# Mutating a nanobody against an actinomycete polyketide cyclase/dehydrase family protein

Target, a polyketide cyclase/dehydrase and lipid transport protein from Actinomycetes: MTRWYPLAATDDDFLQTARFRIVHVVNVSTDTGHVWSVLTAHDALVSWARLITASEWTSSRPFGVGTTRTVTLGHGAAALRERFYRWDEGRRMTFTAESASRPGFRRFAEDISLEPTPDGTRLTWTFAVDSAPGFAPILALSLPLLRRVTRGWANALAATALDEPKGTAR

Starting nanobody (VHH): QVQLVESGGGLVQAGGSLRLSCAASGSTFSIIVMGWYRQAPGKQRDFLAVISTDGRTAYADSVKGRFTISRDNAKNTAYLQMNSLKVEDTAVYYCAAVFGGALFPFYWGQGTQVTVSS

Predicted starting complex, target first:
């Protein structure tokens, strides 16, 4: 039914050198632990990220390096299968998209870093992408919308983290 | 279901012109970018032209000056005007699109044949 297109592996060099990079920095007036709990919740992304219509952790807890997730956008218009290759609890997570339900990507990675600050947390969310051969022009013309949408996600994460009570284990 | 339907292909003499159309349907999301590619037998699918909603364009060097991409946003339709056609322009021409409701989705049409005879 759904066709999956494999993507190439990524590393930290790719996060710095990708042809298409989007970086959002948002200051959040709550601690890094609270922001992290929103990012790792069972309904992470789908509960606050516009256009994400399903998000399923496909690994069992506890999460760490090797954790997987499937994210669906636009009620099935696109989907990504993700594998985390960095998991610094409470501070940083990084994944490679291993496959996508649509053609056009060669490599896709995301990095989320949380830095404690005197007034809360500095959240940095990086999207790193390059295209399959011949797709670069269509991706390039899509970038202004992609920046706008992903900025909305970073802002929604910040807003959700401020609205959540401080995380307490139950 | 998203559909992209190309039309306007056919047989044309070298030096002639054709106008291709690509109509998009089946989605409530707006189309952000539309483009044209082609594939000759035994070759890779090659980029030709792309246009954004606000009219920004890019062209492959091989067709710049001969091909013009345009779009009608109200009709969700893109056009490729092909002038001064050459035998080496013979290929299947494919429409591609990106929709605003799904990050990075590239959709293809079924293709339309263009044959240029000498």
């Amino acid at each position: 039914m759904t066709r999956w297109y494999p993507l190439a592996a990524t590393d930290d060099d790719f996060l710095q050198t990708a042809r298409f990079r989007i970086v959002h920095v948002v200051n959040v007036s709550t601690d890094t632990g609270h922001v992290w709990s929103v990012l790792t919740a069972h309904d992470a992304l789908v509960s606050w990220a516009r256009l994400i219509t399903a998000s399923e952790w496909t690994s069992s807890r506890p999460f760490g390096v090797g954790t997987t997730r499937t994210v669906t956008l636009g009620h099935g218009a696109a989907a990504l299968r993700e594998r985390f290759y960095r998991w610094d609890e409470g501070r940083r997570m990084t994944f490679t998209a291993e496959s996508a339900s649509r053609p056009g990507f060669r490599r896709f990675a995301e990095d989320i870093s949380l830095e404690p600050t005197p007034d809360g947390t500095r959240l940095t969310w990086t999207f790193a992408v390059d295209s399959a051969p011949g797709f670069a022009p269509i991706l390039a013309l899509s970038l202004p919308l992609l920046r706008r949408v992903t900025r909305g996600w970073a802002n929604a994460l910040a807003a959700t983290a401020l609205d959540e009570p401080k995380g307490t284990a139950r | 279901q998203v559909q992209l339907v190309e039309s306007g292909g056919g047989l044309v003499q070298a030096g002639g012109s054709l106008r291709l159309s690509c109509a998009a349907s089946g989605s409530t999301f707006s189309i952000i970018v539309m483009g044209w590619y082609r594939q000759a037998p035994g070759k890779q699918r090659d980029f030709l032209a792309v246009i954004s909603t606000d009219g920004r364009t890019a062209y492959a060097d091989s067709v710049k000056g001969r091909f013009t991409i345009s779009r009608d946003n109200a009709k969700n339709t893109a056009y490729l005007q092909m002038n001064s056609l050459k035998v080496e322009d013979t290929a299947v021409y494919y429409c591609a699109a990106v929709f605003g409701g799904a990050l990075f989705p590239f959709y293809w049409g079924q293709g339309t044949q263009v044959t240029v005879s000498s």

The modelled site was largely hydrophobic. The binder's CDR1, CDR2 and framework lay against a helical stretch of the target that included Pro137, Ile138, Leu141 and Leu145, while CDR3 reached toward target Phe105, Phe108 and Trp153. Residues are numbered sequentially along each chain, not by an antibody scheme.

All structures were computed, and each effect on binding was a prediction drawn from the modelled interface rather than a measurement.

## Variant 1: Phe29 to Ala and Ala96 to Val

Phe29 to Ala with Ala96 to Val got a look, and was predicted to impair binding. In CDR1, Ala29 lost the phenyl ring's contact with target Gly74. In CDR3, Val96 rested against target Ile138, which alanine had only grazed. The loss may have outweighed the gain, but neither mutation was tested alone.

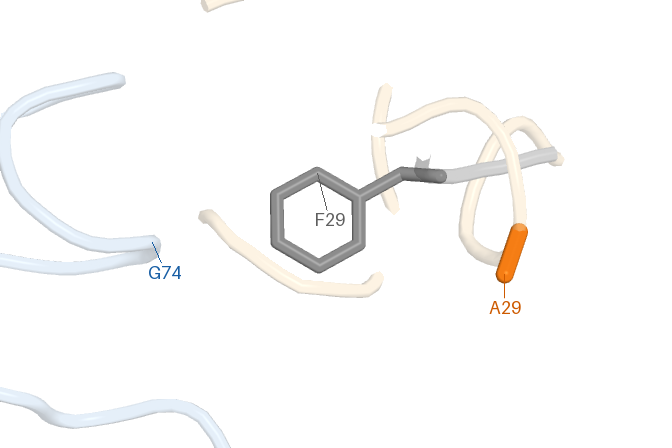
Phe29 to Ala beside target Gly74, with the old side chain gray, the new one orange and the target blue. The close-ups each come from a single predicted structure, whose polar contacts are dashed; some don't hold up in repeat predictions, and the text doesn't count them.

## Variant 2: Val33 to Trp

Re: Val33 to Trp, the binder was predicted to hold the target far more loosely. Val33 in CDR1 had nestled among target Ile138, Leu141 and Ser142, whereas the tryptophan variant could not be placed reliably. An indole was probably too large for a spot so close to the helix.

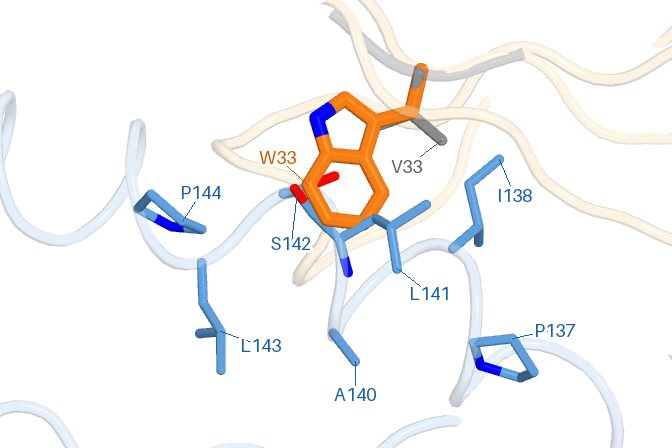
Val33 to Trp, overlaid on the earlier pose, near target Ile138, Leu141 and Ser142.

## Variant 3: Leu103 to Met and Phe104 to Val

With Leu103 to Met and Phe104 to Val in place, predicted binding was weaker than for the working design. Leu103 had touched target Leu146 and Trp153, and Phe104 had sat among target Phe105, Phe108, Val129, Leu139 and Leu146. The new pose was uncertain. Valine may have underfilled that hydrophobic cluster, though methionine could also have contributed.

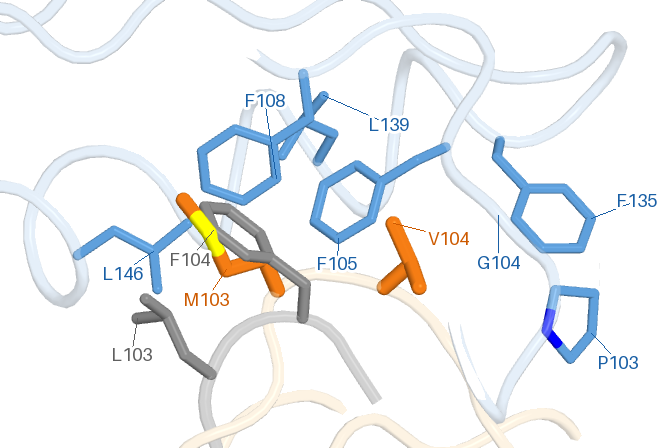
Leu103 to Met and Phe104 to Val near target Phe105, Phe108, Leu139 and Leu146.

## Variant 4: Ile32 to Phe

Under Ile32 to Phe, the modelled interaction was strongly disfavoured. Ile32 in CDR1 had leaned on target Leu145, and no dependable pose remained after the swap. A rigid ring may not have fitted where the smaller aliphatic chain did.

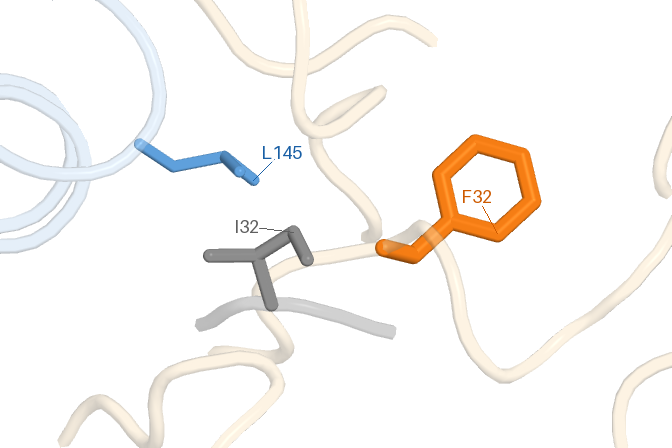
Ile32 to Phe beside target Leu145.

## Variant 5: Phe106 to His

Looked at Phe106 to His. Predicted call: binding about the same. Histidine kept this CDR3 position's contacts with target Phe135 and Ile138, but lost those with Pro103 and Gly104 and the backbone hydrogen bond to Arg102. Binder Leu103 picked up target Leu51 and Val149, which perhaps compensated. The mutation was not carried forward.

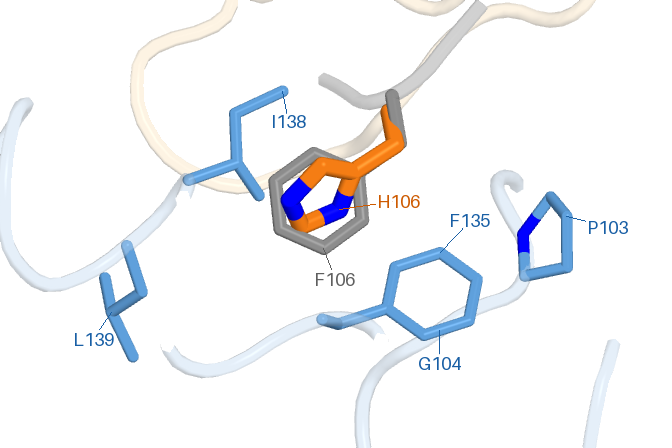
Phe106 to His near target Pro103, Gly104, Phe135 and Ile138.

## Variant 6: Ile32 to Tyr

Ile32 to Tyr was examined, and it severely impaired predicted binding. Isoleucine's contact with target Leu145 gave way to an unreliable model of the complex. Since phenylalanine had fared similarly, aromatic bulk seemed a likelier cause than the hydroxyl.

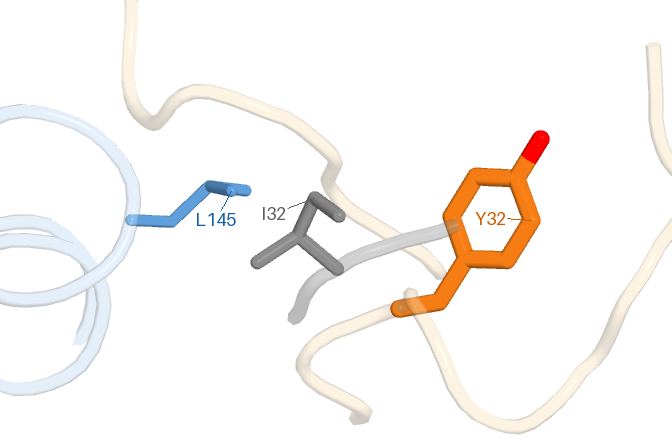
Ile32 to Tyr beside target Leu145.

## Variant 7: Phe106 to Tyr

As for Phe106 to Tyr, the computed binding was looser. Tyrosine still met target Pro103, Gly104, Phe135 and Ile138 and added Phe105, but the backbone hydrogen bond to Arg102 disappeared. Histidine had lost that bond without a net penalty, so the cost here may have come from fitting a hydroxyl into nonpolar surroundings.

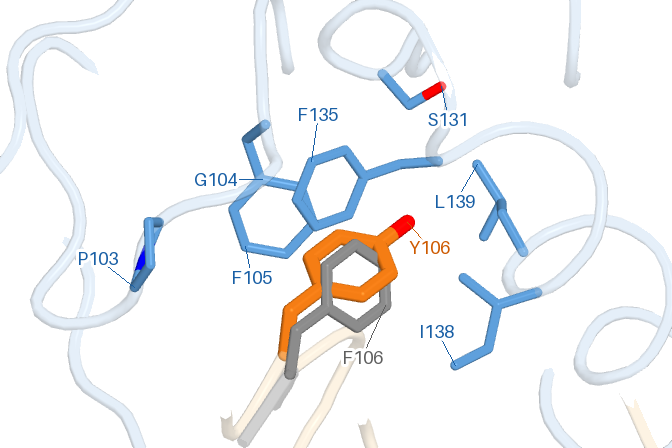
Phe106 to Tyr near target Pro103, Phe105, Phe135 and Ile138.

## Variant 8: Ile32 to Trp and Ser52 to Arg

With Ile32 to Trp and Ser52 to Arg in place, expected binding was far weaker than for the working design. Ile32 had contacted target Leu145, and Ser52 in CDR2 had contacted target Leu141. The variant had no trustworthy pose. Another aromatic at position 32 fitted the earlier pattern, but a long, charged arginine beside leucine could have hurt too.

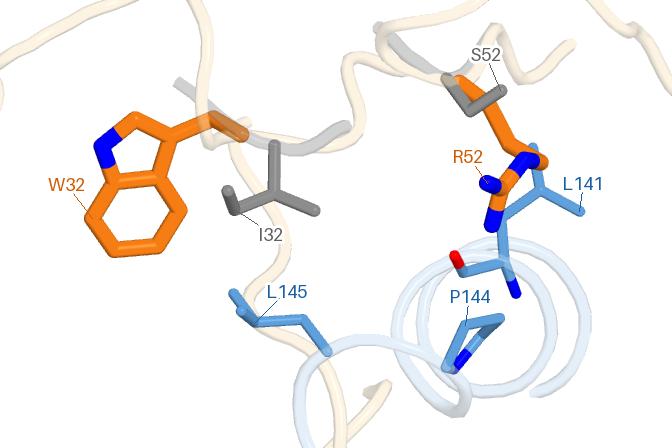
Ile32 to Trp and Ser52 to Arg, overlaid on the earlier pose, near target Leu141, Pro144 and Leu145.

## Variant 9: Val98 to Phe

Under Val98 to Phe, interaction with the target was predicted to be heavily disfavoured. Val98, near the start of CDR3, had pressed against target Ile138, and the mutant's placement was unresolved. Binder Val33, Val50 and Phe106 already gathered around that isoleucine, probably leaving little room for another ring.

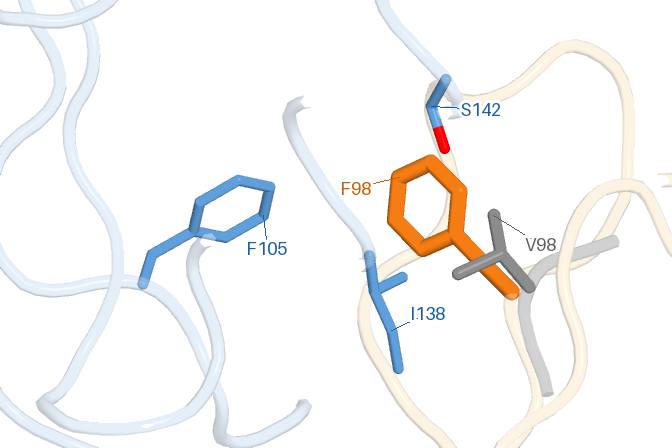
Val98 to Phe near target Phe105, Ile138 and Ser142.

## Variant 10: Val98 to Lys and Phe106 to Leu

Looked at Val98 to Lys with Phe106 to Leu. Predicted call: greatly reduced binding. Both original residues had touched target Ile138, and the variant gave no credible pose. Burying a charge and removing an aromatic ring were both plausible costs, which this pair could not separate.

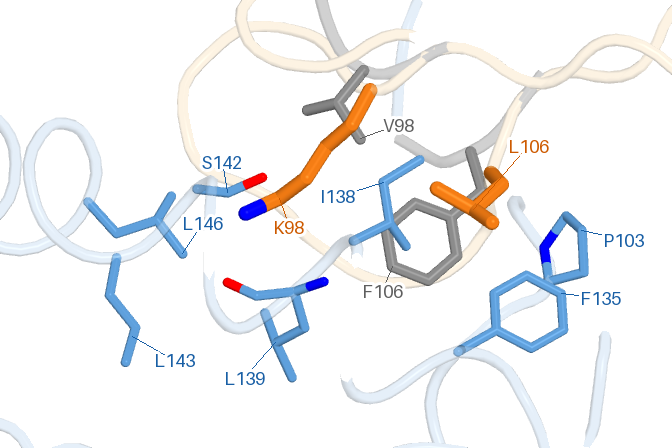
Val98 to Lys and Phe106 to Leu, overlaid on the earlier pose, near target Phe135, Ile138 and Ser142.

## Variant 11: Val50 to Ile and Phe104 to Leu

Val50 to Ile with Phe104 to Leu was checked, and it sharply impaired computed binding. Val50 in CDR2 had fitted against target Pro137, Ile138 and Leu141, and Phe104 had occupied the cluster around target Phe108. Although both swaps were conservative, the pose became uncertain. Crowding at position 50, poorer filling at 104, or both might have been responsible.

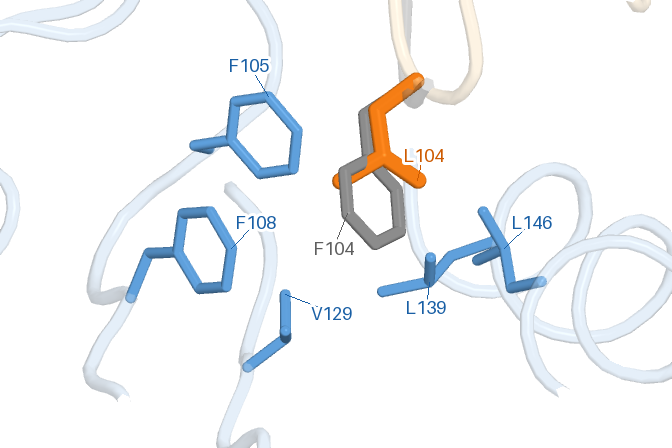
Phe104 to Leu near target Phe105, Phe108, Val129, Leu139 and Leu146.

## Variant 12: Val98 to Asp and Tyr107 to Phe

Re: Val98 to Asp with Tyr107 to Phe, the prediction was looser binding. Tyr107 in CDR3 had lain against target Arg102 and hydrogen-bonded to the backbone of target Ala77, while Val98 had met target Ile138. No reliable pose emerged, so losing the hydroxyl and setting a carboxylate beside isoleucine remained only possible explanations.

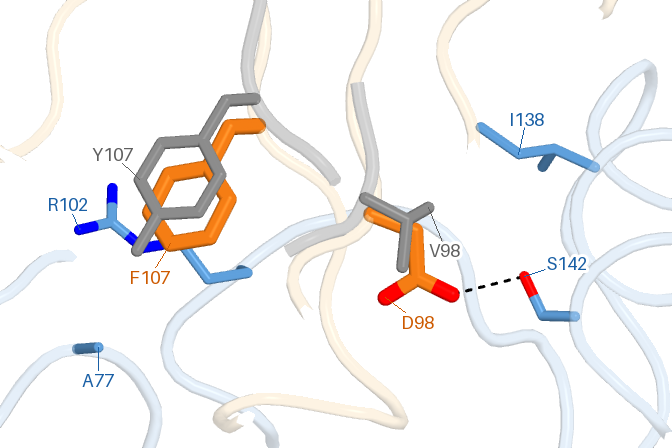
Val98 to Asp and Tyr107 to Phe near target Ala77, Arg102, Ile138 and Ser142.

## Variant 13: Ala58 to Ile

With Ala58 to Ile in place, predicted binding was stronger than for the working design, which was still the starting sequence. Ala58 in CDR2 had made no consistent contact, whereas isoleucine reached target Pro137 and Leu141. The longer chain probably covered hydrophobic surface that a methyl group could not. Ile58 joined the working design.

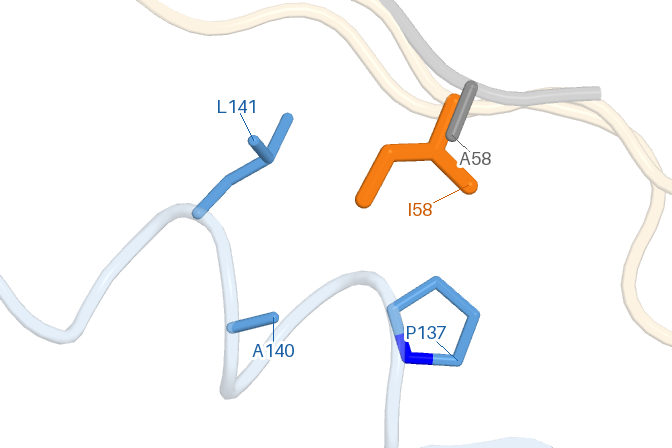
Ala58 to Ile near target Pro137, Ala140 and Leu141.

## Variant 14: Leu103 to Pro

Under Leu103 to Pro, the modelled interaction was disfavoured. In the working design, Leu103 touched target Leu51, Leu145, Leu146, Val149 and Trp153, while proline met only target Phe105. Binder Phe104 also lost target Leu146, and binder Phe106 lost target Pro103. Proline's short, constrained ring appeared to disturb packing along the loop, and Leu103 stayed.

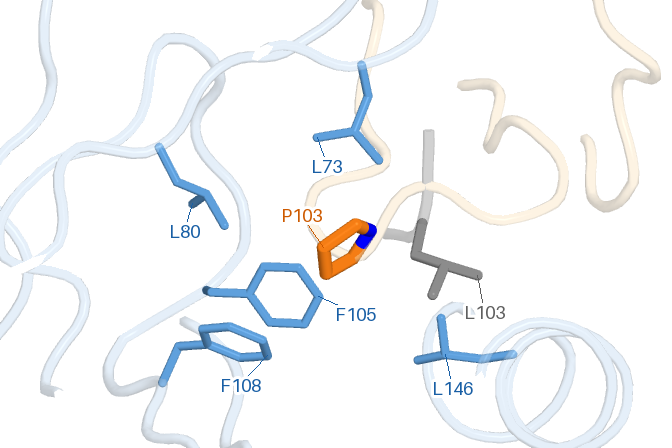
Leu103 to Pro, with the old binder overlaid on the new pose, near target Leu73, Phe105 and Leu146.

## Variant 15: Ile58 to Val

Looked at Ile58 to Val. Predicted call: reduced binding. Valine touched the same target residues, Pro137 and Leu141, so the contacts did not explain the drop. Isoleucine's extra carbon may have given a snugger fit, and it was retained.

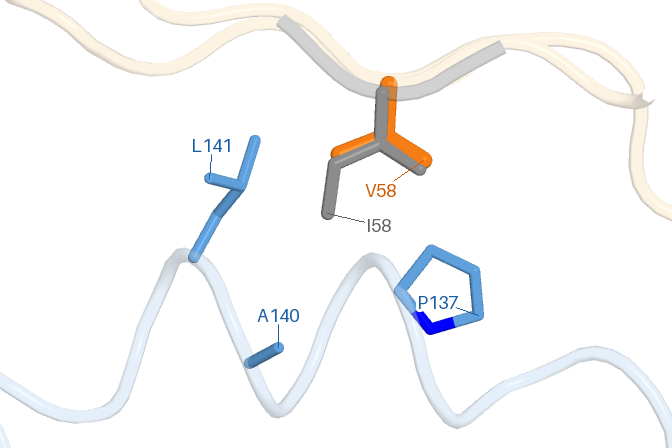
Ile58 to Val near target Pro137, Ala140 and Leu141.

## Variant 16: Gly100 to Glu and Leu103 to Pro

Gly100 to Glu with Leu103 to Pro got a look, and was predicted to improve binding. Gly100 in CDR3 had only brushed target Leu51 and Leu145. Glutamate lay against Leu145 and formed a salt bridge with target Arg148. Pro103 gave up leucine's broad packing and merely skimmed target Leu51, Gly74 and His75.

The pose also shifted. Binder Phe104 left target Phe105 for Leu73, Ala77 and Ala78, and binder Arg56 lost both its packing against target Leu141 and its hydrogen bond to that residue's backbone.

Pro103 alone had scored worse on the same background, so adding Glu100 made the difference, plausibly through the charge pair. Glu100 was never tested alone, which left open whether proline assisted it. Both mutations were kept.

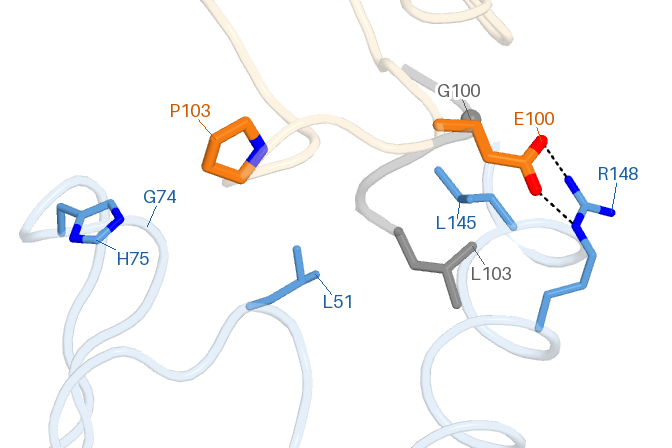
Gly100 to Glu and Leu103 to Pro, with the old binder overlaid on the new pose, near target Leu51, His75, Leu145 and Arg148.

## The resulting design and the target's preferences

The best design carried Ala58 to Ile, Gly100 to Glu and Leu103 to Pro. Its predicted binding was far better than that of the starting nanobody, and its interface was modelled with confidence.

Final sequence: QVQLVESGGGLVQAGGSLRLSCAASGSTFSIIVMGWYRQAPGKQRDFLAVISTDGRTIYADSVKGRFTISRDNAKNTAYLQMNSLKVEDTAVYYCAAVFEGAPFPFYWGQGTQVTVSS

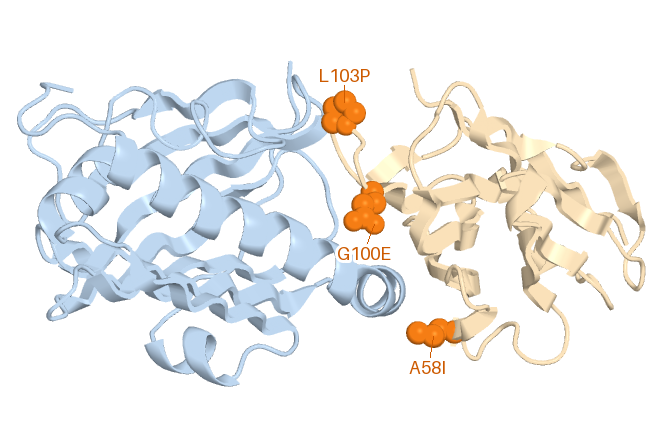
The whole final complex, with the target pale blue, the binder pale orange and the side chains changed from the start as orange spheres.

The predictions favoured compact aliphatic side chains along the target's helical face: binder Ile32 on Leu145, and binder Val33, Val50 and Val98 around Ile138. At position 58, isoleucine suited target Pro137 and Leu141 better than alanine or valine. The binder's framework aromatics Tyr37, Phe47 and Trp108 held the region around target Gly134 and Phe135, though none was varied.

In CDR3, the models favoured glutamate at 100 facing target Arg148, with Phe104 against target Leu73, Ala77 and Ala78 and Phe106 against target Ile138. Histidine was tolerated at 106 in the starting pose.

The predictions argued against aromatic bulk at binder positions 32, 33 and 98, tyrosine at 106, and proline at 103 without Glu100. Charges at 98 and smaller residues at 104 also looked unfavourable, although they were tested only alongside other mutations.